Designing a minibinder against a pyridoxamine 5'-phosphate oxidase domain protein

The target is a pyridoxamine 5'-phosphate oxidase N-terminal domain-containing protein from Actinomycetota.

Target sequence: MTEPLPANVRAFVEAQPVGILATTRPDGSIRQSLVYHVLDGDRIEISTLGSRAKARDVARIGRASYCVPAHERPFASVTLEGPARIVTEGAGAITTALFGKIFGTPPDPPLTDEAVAAMDRVILELTVARAYGASYLPED

Starting binder sequence: SALRRLYRSEYRSLSRDLRAEGVSEAERRVLLSILRQQYRELAARVRADGSAATKEEAARKIRAKKDLPKSAVDPLR

Co-folded model of the target and the binder:
Amino acid sequence: MTEPLPANVRAFVEAQPVGILATTRPDGSIRQSLVYHVLDGDRIEISTLGSRAKARDVARIGRASYCVPAHERPFASVTLEGPARIVTEGAGAITTALFGKIFGTPPDPPLTDEAVAAMDRVILELTVARAYGASYLPED
Amino acid sequence: SALRRLYRSEYRSLSRDLRAEGVSEAERRVLLSILRQQYRELAARVRADGSAATKEEAARKIRAKKDLPKSAVDPLR
Repeated sequence: MTEPLPANVRAFVEAQPVGILATTRPDGSIRQSLVYHVLDGDRIEISTLGSRAKARDVARIGRASYCVPAHERPFASVTLEGPARIVTEGAGAITTALFGKIFGTPPDPPLTDEAVAAMDRVILELTVARAYGASYLPED
Repeated sequence: SALRRLYRSEYRSLSRDLRAEGVSEAERRVLLSILRQQYRELAARVRADGSAATKEEAARKIRAKKDLPKSAVDPLR
């Protein structure tokens, strides 16, 4: 059961550059990876190499957990959990937005899905079903 | 100009570092084009306002952008 992210949680997540993605290894143990993200609706979008273990974990398990810490004081965090999948359709637009967020200037012209595939990139997409840890965020 | 020489130096350094990290040629081209676009924007600001403060800020931003891609490689991968 999911609800739309509260406005304060959404604003916090959008403002942070990175988070820690937790995925499940084949043996059931936890893998953690530092990643960049963009937030689109209730979805966390991560551009990653398709050959990386985090992407294979998600393709196999279909779930992930994502902790977004504050990059400066006050040091709050939010954890986002839910179904996750690997997608290639739309990867150009998402990677363009992600690079724009990271570097302050998006690629121009915008990346196509073909260009992103040539980089061996896929999108790891987490649909947020639960959000917790938001008690230190300003109320909306 | 001093800003152009700095940019060319930072471009070569970034290109070398991205290759050393194993970033694909396709991705290196995109990342280096972002640096080039940022340089063009900063150069235009310096042309419009040639004050020492504007020049120093542009140089600072060029140096910071070079370092950012290096620190960003692992989370992008």

All structures and binding outcomes here come from computation rather than measurement.

Q: The starting binder is the first parent sequence, the best design so far. What does E27Q, in its second helix, do?

A: It is predicted to bind far worse. Binder E27 rests against target M119 and forms a salt bridge with R121, whereas the variant cannot be placed reliably. Glutamine is nearly the same size but neutral, which suggests that the negative charge matters.

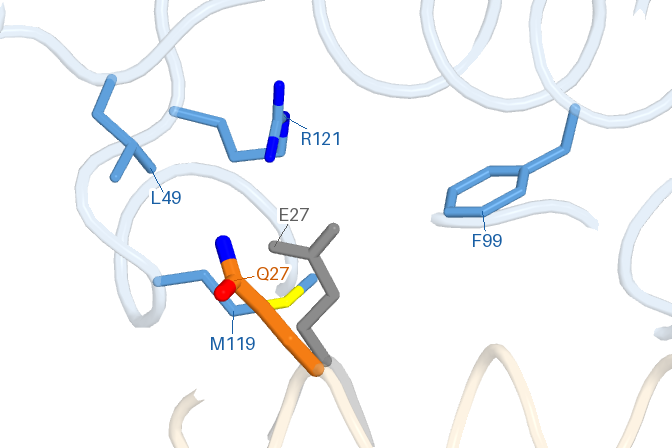
E27Q, with the old side chain gray, the new one orange, and target L49, F99, M119 and R121 blue. The close-ups each come from a single predicted structure, whose polar contacts are dashed; only those that persist from model to model count as bonds in the text.

Q: What about Q37N in helix 2, with A72R and P75G in helix 3?

A: This variant underperforms in silico. Binder position 72 loses target Y36 and F103, G75 only grazes the L34 to Y36 strand that proline covered, and N37 loosens from T105. Any of these packing losses could be responsible.

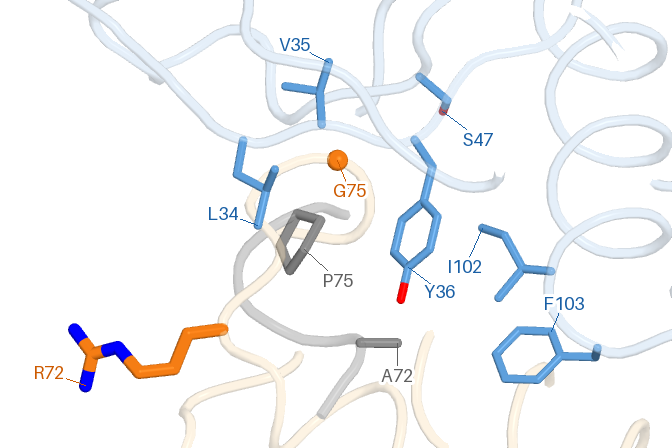
P75G and A72R beside target L34, V35, Y36 and F103.

Q: How do I34V, S71A and L76R fare together?

A: They are expected to hurt. Binder L76, ending helix 3, nestles among target Y36, F99, I102 and F103. Arginine, probably ill suited to that greasy site, finds no lasting partner, and the binder shifts. Its V34 also loses target F99, while position 71 stays marginal.

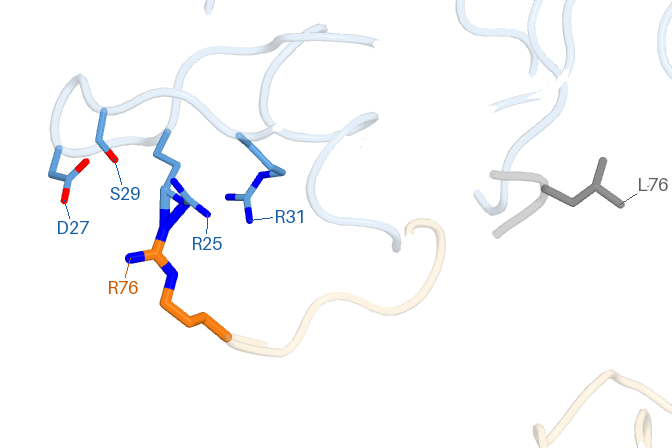
L76R, with the old binder overlaid on the new pose, near target R25, D27, S29 and R31.

Q: What happens with L76I alone?

A: It is inferior by the score. Isoleucine leaves the hydrophobic cluster, loses the backbone hydrogen bond to target R121 and merely brushes R52 and K54. Neighboring binder P75 and R77 lose contacts too. Leucine and isoleucine are isomers, so shape appears to count as well as hydrophobicity.

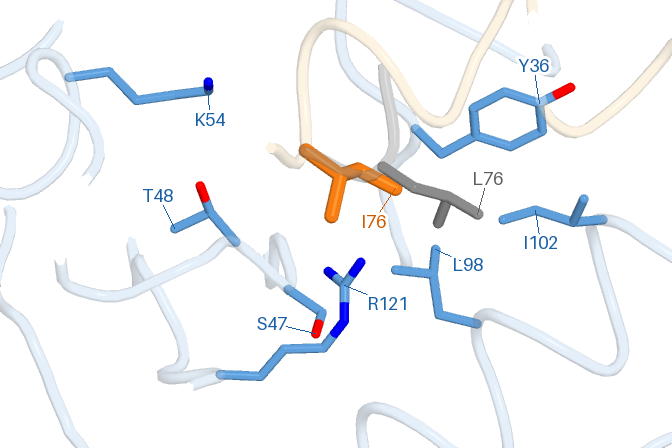
L76I among target Y36, K54, I102 and R121.

Q: How does the combination I34V, L76Q and R77F compare?

A: It is predicted to bind worse. The binder moves, its Q76 leaves the cluster, and V34 again misses target F99. The binder's terminal R77 had made backbone hydrogen bonds to target T48, R52 and K54, but F77 holds nothing steadily.

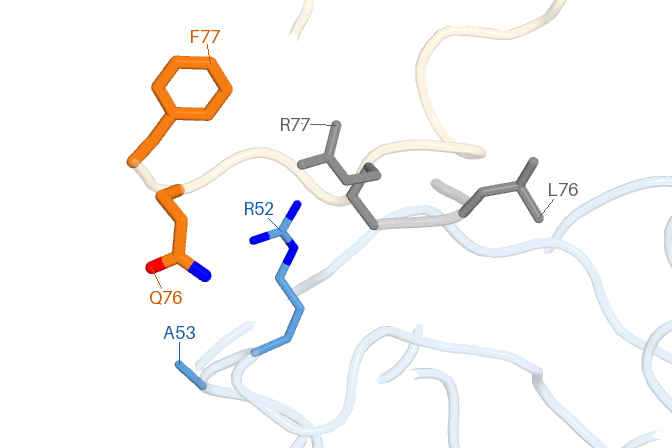
L76Q and R77F near target R52 and A53, with the old binder overlaid on the new pose.

Q: What follows from E27A, K65L and R77P?

A: The variant is far inferior by the score. Binder A27 cannot pair with target R121, L65 trades a hydrogen bond to the F103 backbone for packing, and P77 disengages. Given E27Q, the missing salt bridge is a likely contributor.

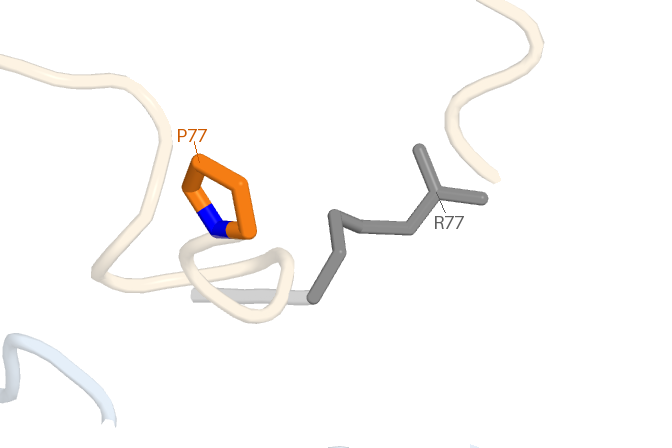
R77P, with the old binder overlaid on the new pose and no target residue near enough to draw.

Q: What do Q37I, P75A and R77Q do?

A: They are expected to help, and this variant becomes the parent sequence. Binder I37 lies against target T105 and D108, and A75 retains target L34 and Y36. Q77 keeps the terminal hydrogen bonds, adds one to the backbone of target L49, and removes a positive charge beside R52. Less repulsion is a plausible benefit, but no mutation is tested separately.

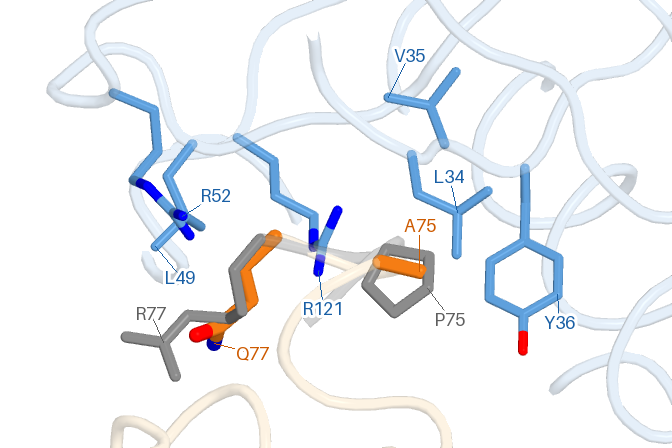
R77Q and P75A with target L34, Y36, L49 and R52.

Q: How does the new parent respond to E41Q, A59L and D74E?

A: It is about level by the score, so the mutations are not kept. Binder Q41 and E74 only skim the target and position 59 has no steady contact, which may explain the indifference.

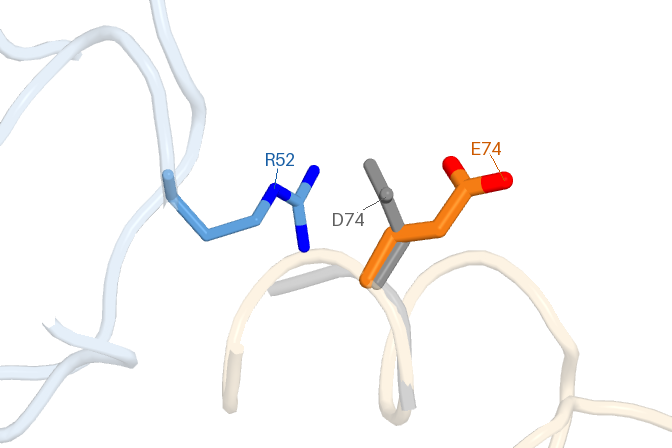
D74E next to target R52.

Q: What is the effect of E56A, in helix 3?

A: Predicted binding is essentially unchanged, and the parent stays. Neither side chain engages the target, and binder A26 slips off target A118 at no evident cost.

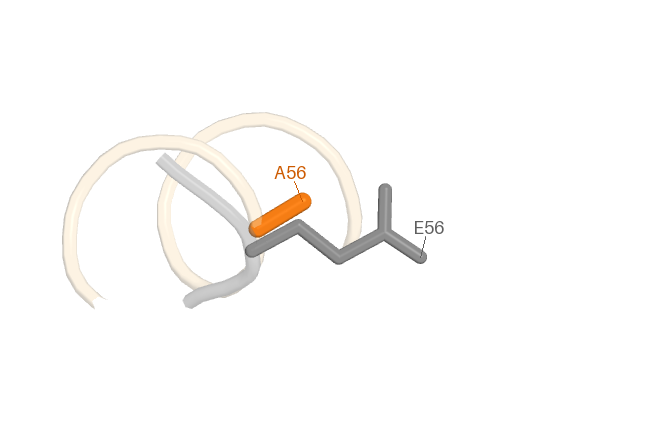
E56A, with no target residue within drawing range.

Q: And I34Q, in helix 2?

A: It is expected to hurt greatly. Binder I34 fits against target F99, F103 and P107. Glutamine exchanges that packing for a hydrogen bond to the T105 backbone, and binder I37 loses its contacts. A polar bond seems a poor substitute for covering those nonpolar rings.

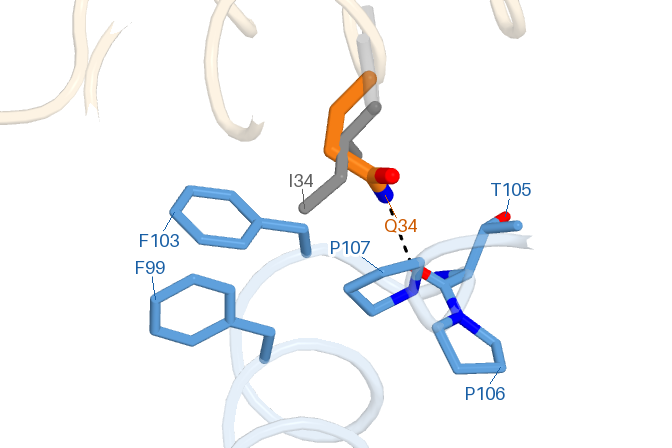
I34Q facing target F99, F103, T105 and P107.

Q: What does Q77D do at the binder's terminus?

A: It underperforms in silico. Aspartate gains a salt bridge with target R52 but gives up the packing and backbone hydrogen bond with L49, while binder K65 loses its bond to F103. Charge matching alone apparently does not decide this position.

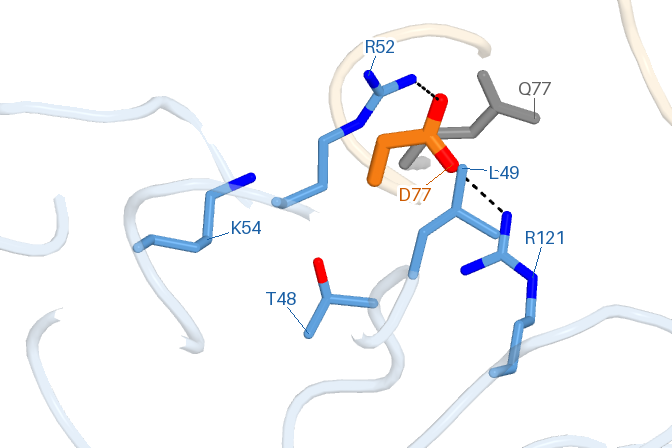
Q77D with target T48, L49, R52 and K54.

Q: How do E27F, A72T and L76Y perform?

A: The variant is predicted to bind far worse. Both new rings find packing, including against target F99, but the R121 salt bridge and the backbone bond from binder position 76 disappear, and T72 loses target Y36. Added aromatic contact does not seem to compensate.

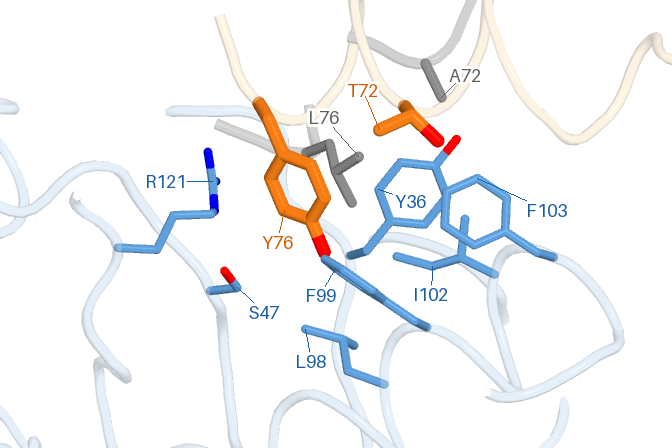
L76Y and A72T amid target Y36, F99, I102 and R121.

Q: What comes of A26E, L68I and L76M?

A: They underperform badly in silico. In the parent, these binder positions touch target A118, F103 and F99, respectively. The variant has no trustworthy modelled placement, so contacts cannot identify the cause.

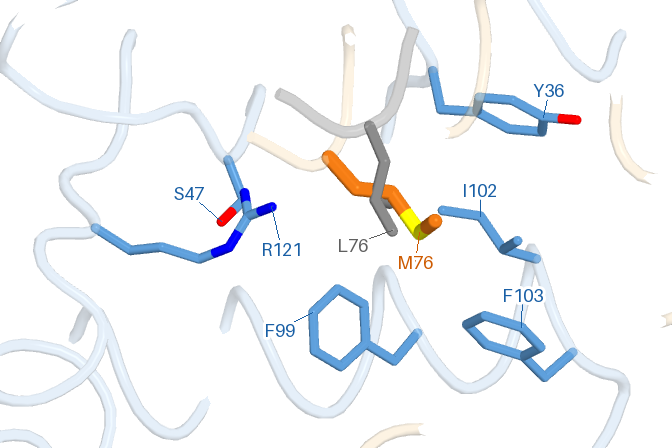
L76M with target Y36, F99, I102 and F103.

Q: What about A26P, E27A and D74E?

A: This set is far inferior by the score, again without a dependable bound structure. Losing the binder's charge opposite target R121 is a reasonable suspect, though proline might also disturb helix 2.

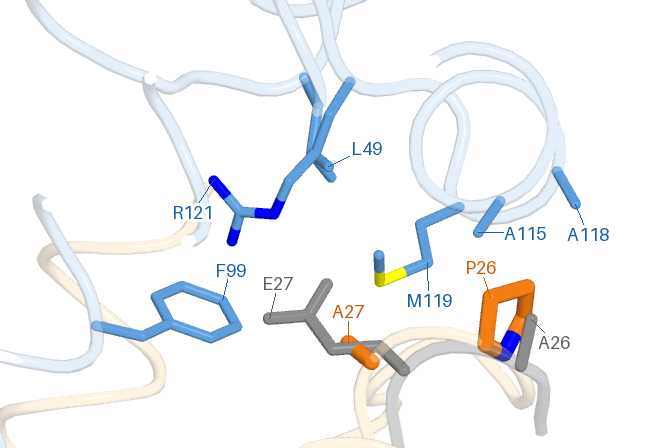
E27A and A26P, overlaid on the earlier design's pose, near target A118, M119 and R121.

Q: Where do L31F, I34T and A75G lead?

A: They are expected to hurt substantially. Binder F31 meets target F99 and F103 as leucine did, but T34 loses F99 and P107, and G75 releases target L34 and Y36. The smaller side chains may leave too much hydrophobic surface uncovered.

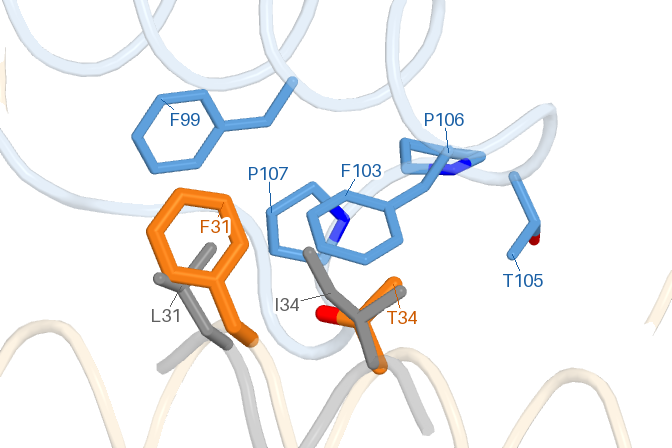
I34T and L31F beside target F99, F103, T105 and P107.

Q: How does a variant with I34L, D74Q and Q77N do?

A: It is predicted to bind much worse. Binder L34 keeps isoleucine's partners, and Q74 reaches the target's own L34. N77 gains a hydrogen bond to target R121 but loses the one to L49, and binder Q38 lets go of F103 and T105. These exchanges do not clearly explain so large a drop.

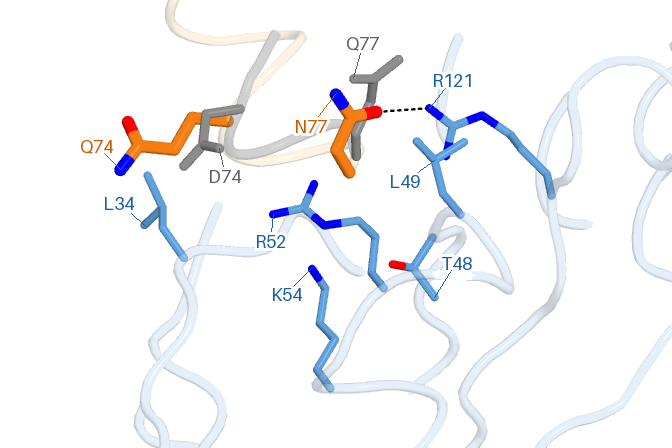
Q77N and D74Q with target L34, L49, R52 and R121.

Q: What does P69I, in helix 3, change?

A: It outperforms the parent by a wide margin in silico and becomes the new parent sequence. Binder P69 had no stable contact in the outgoing parent, whereas I69 presses on target F103. Binder A72 also reaches F103, L76 regains I102 and K65 bonds to T105, although Q38 loses its contacts. Isoleucine probably helps cover the ring, and restoring the backbone NH that proline lacks may steady the helix.

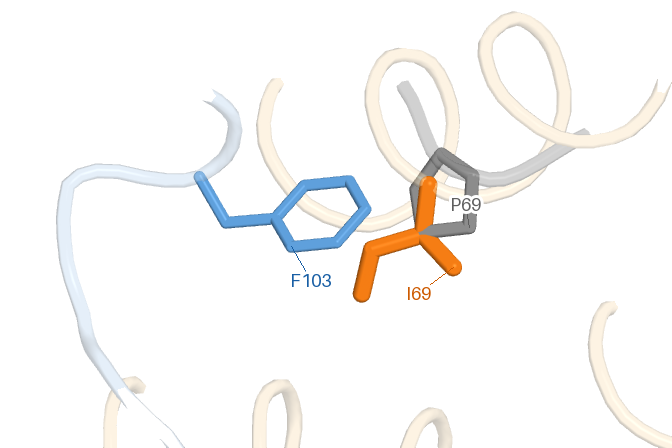
P69I beside target F103.

Q: What happens when this parent receives V30R?

A: The variant is far inferior by the score. Binder V30, in helix 2, sits among target F99, P107, L111 and M119, and arginine retains only L111. Binder A26, L31 and I34 lose contacts as well. A long, charged side chain likely fits this nonpolar site poorly.

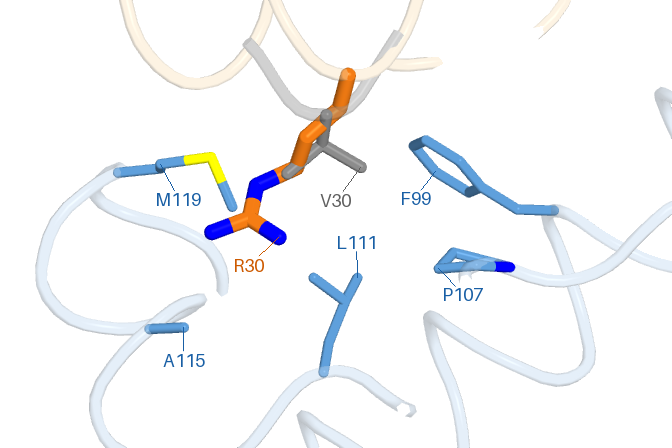
V30R among target F99, P107, L111 and M119.

Q: How do A26V, K65L and A75S compare?

A: They roughly tie with the parent in silico and are not adopted. Binder V26 adds target M119, and S75 keeps alanine's partners. L65 replaces its hydrogen bonds with packing against target F103, while binder Q38 recovers a bond to T105. Gains and losses may cancel.

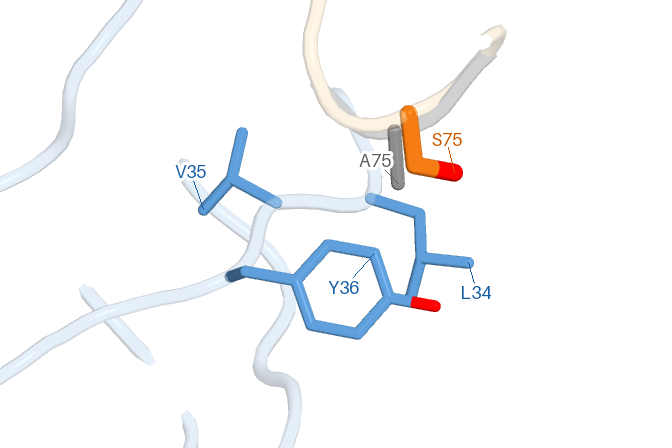
A75S alongside target L34, V35 and Y36.

The best design overall carries Q37I, P69I, P75A and R77Q, and is predicted to bind far better than the starting binder.

Final sequence: SALRRLYRSEYRSLSRDLRAEGVSEAERRVLLSILRIQYRELAARVRADGSAATKEEAARKIRAKKDLIKSAVDALQ

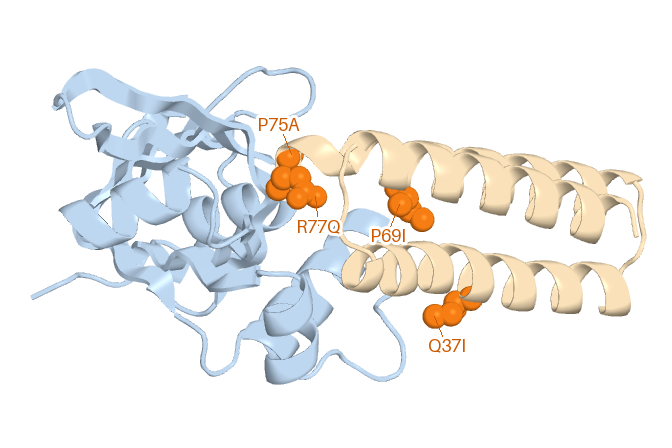
The final complex, with the target pale blue, the binder pale orange and side chains that differ from the start as orange spheres.

For this target, the predictions favor hydrophobic cover around F99 and F103. The binder supplies it with V30, L31 and I34 from helix 2, and L68, I69, A72 and L76 from helix 3. Single mutations support valine over arginine at 30, isoleucine over glutamine at 34, isoleucine over proline at 69, and leucine over isoleucine at 76.

Around that core, the predictions favor glutamate at binder position 27 to pair with target R121, a small side chain at 75 against target L34 and Y36, and a neutral glutamine at 77 whose backbone bonds to target T48, L49 and K54. They disfavor removing the charge at 27, putting polar or charged residues in the core, replacing L76, and using aspartate at 77. Glycine at 75 also looks unfavorable, although it appears only alongside other mutations.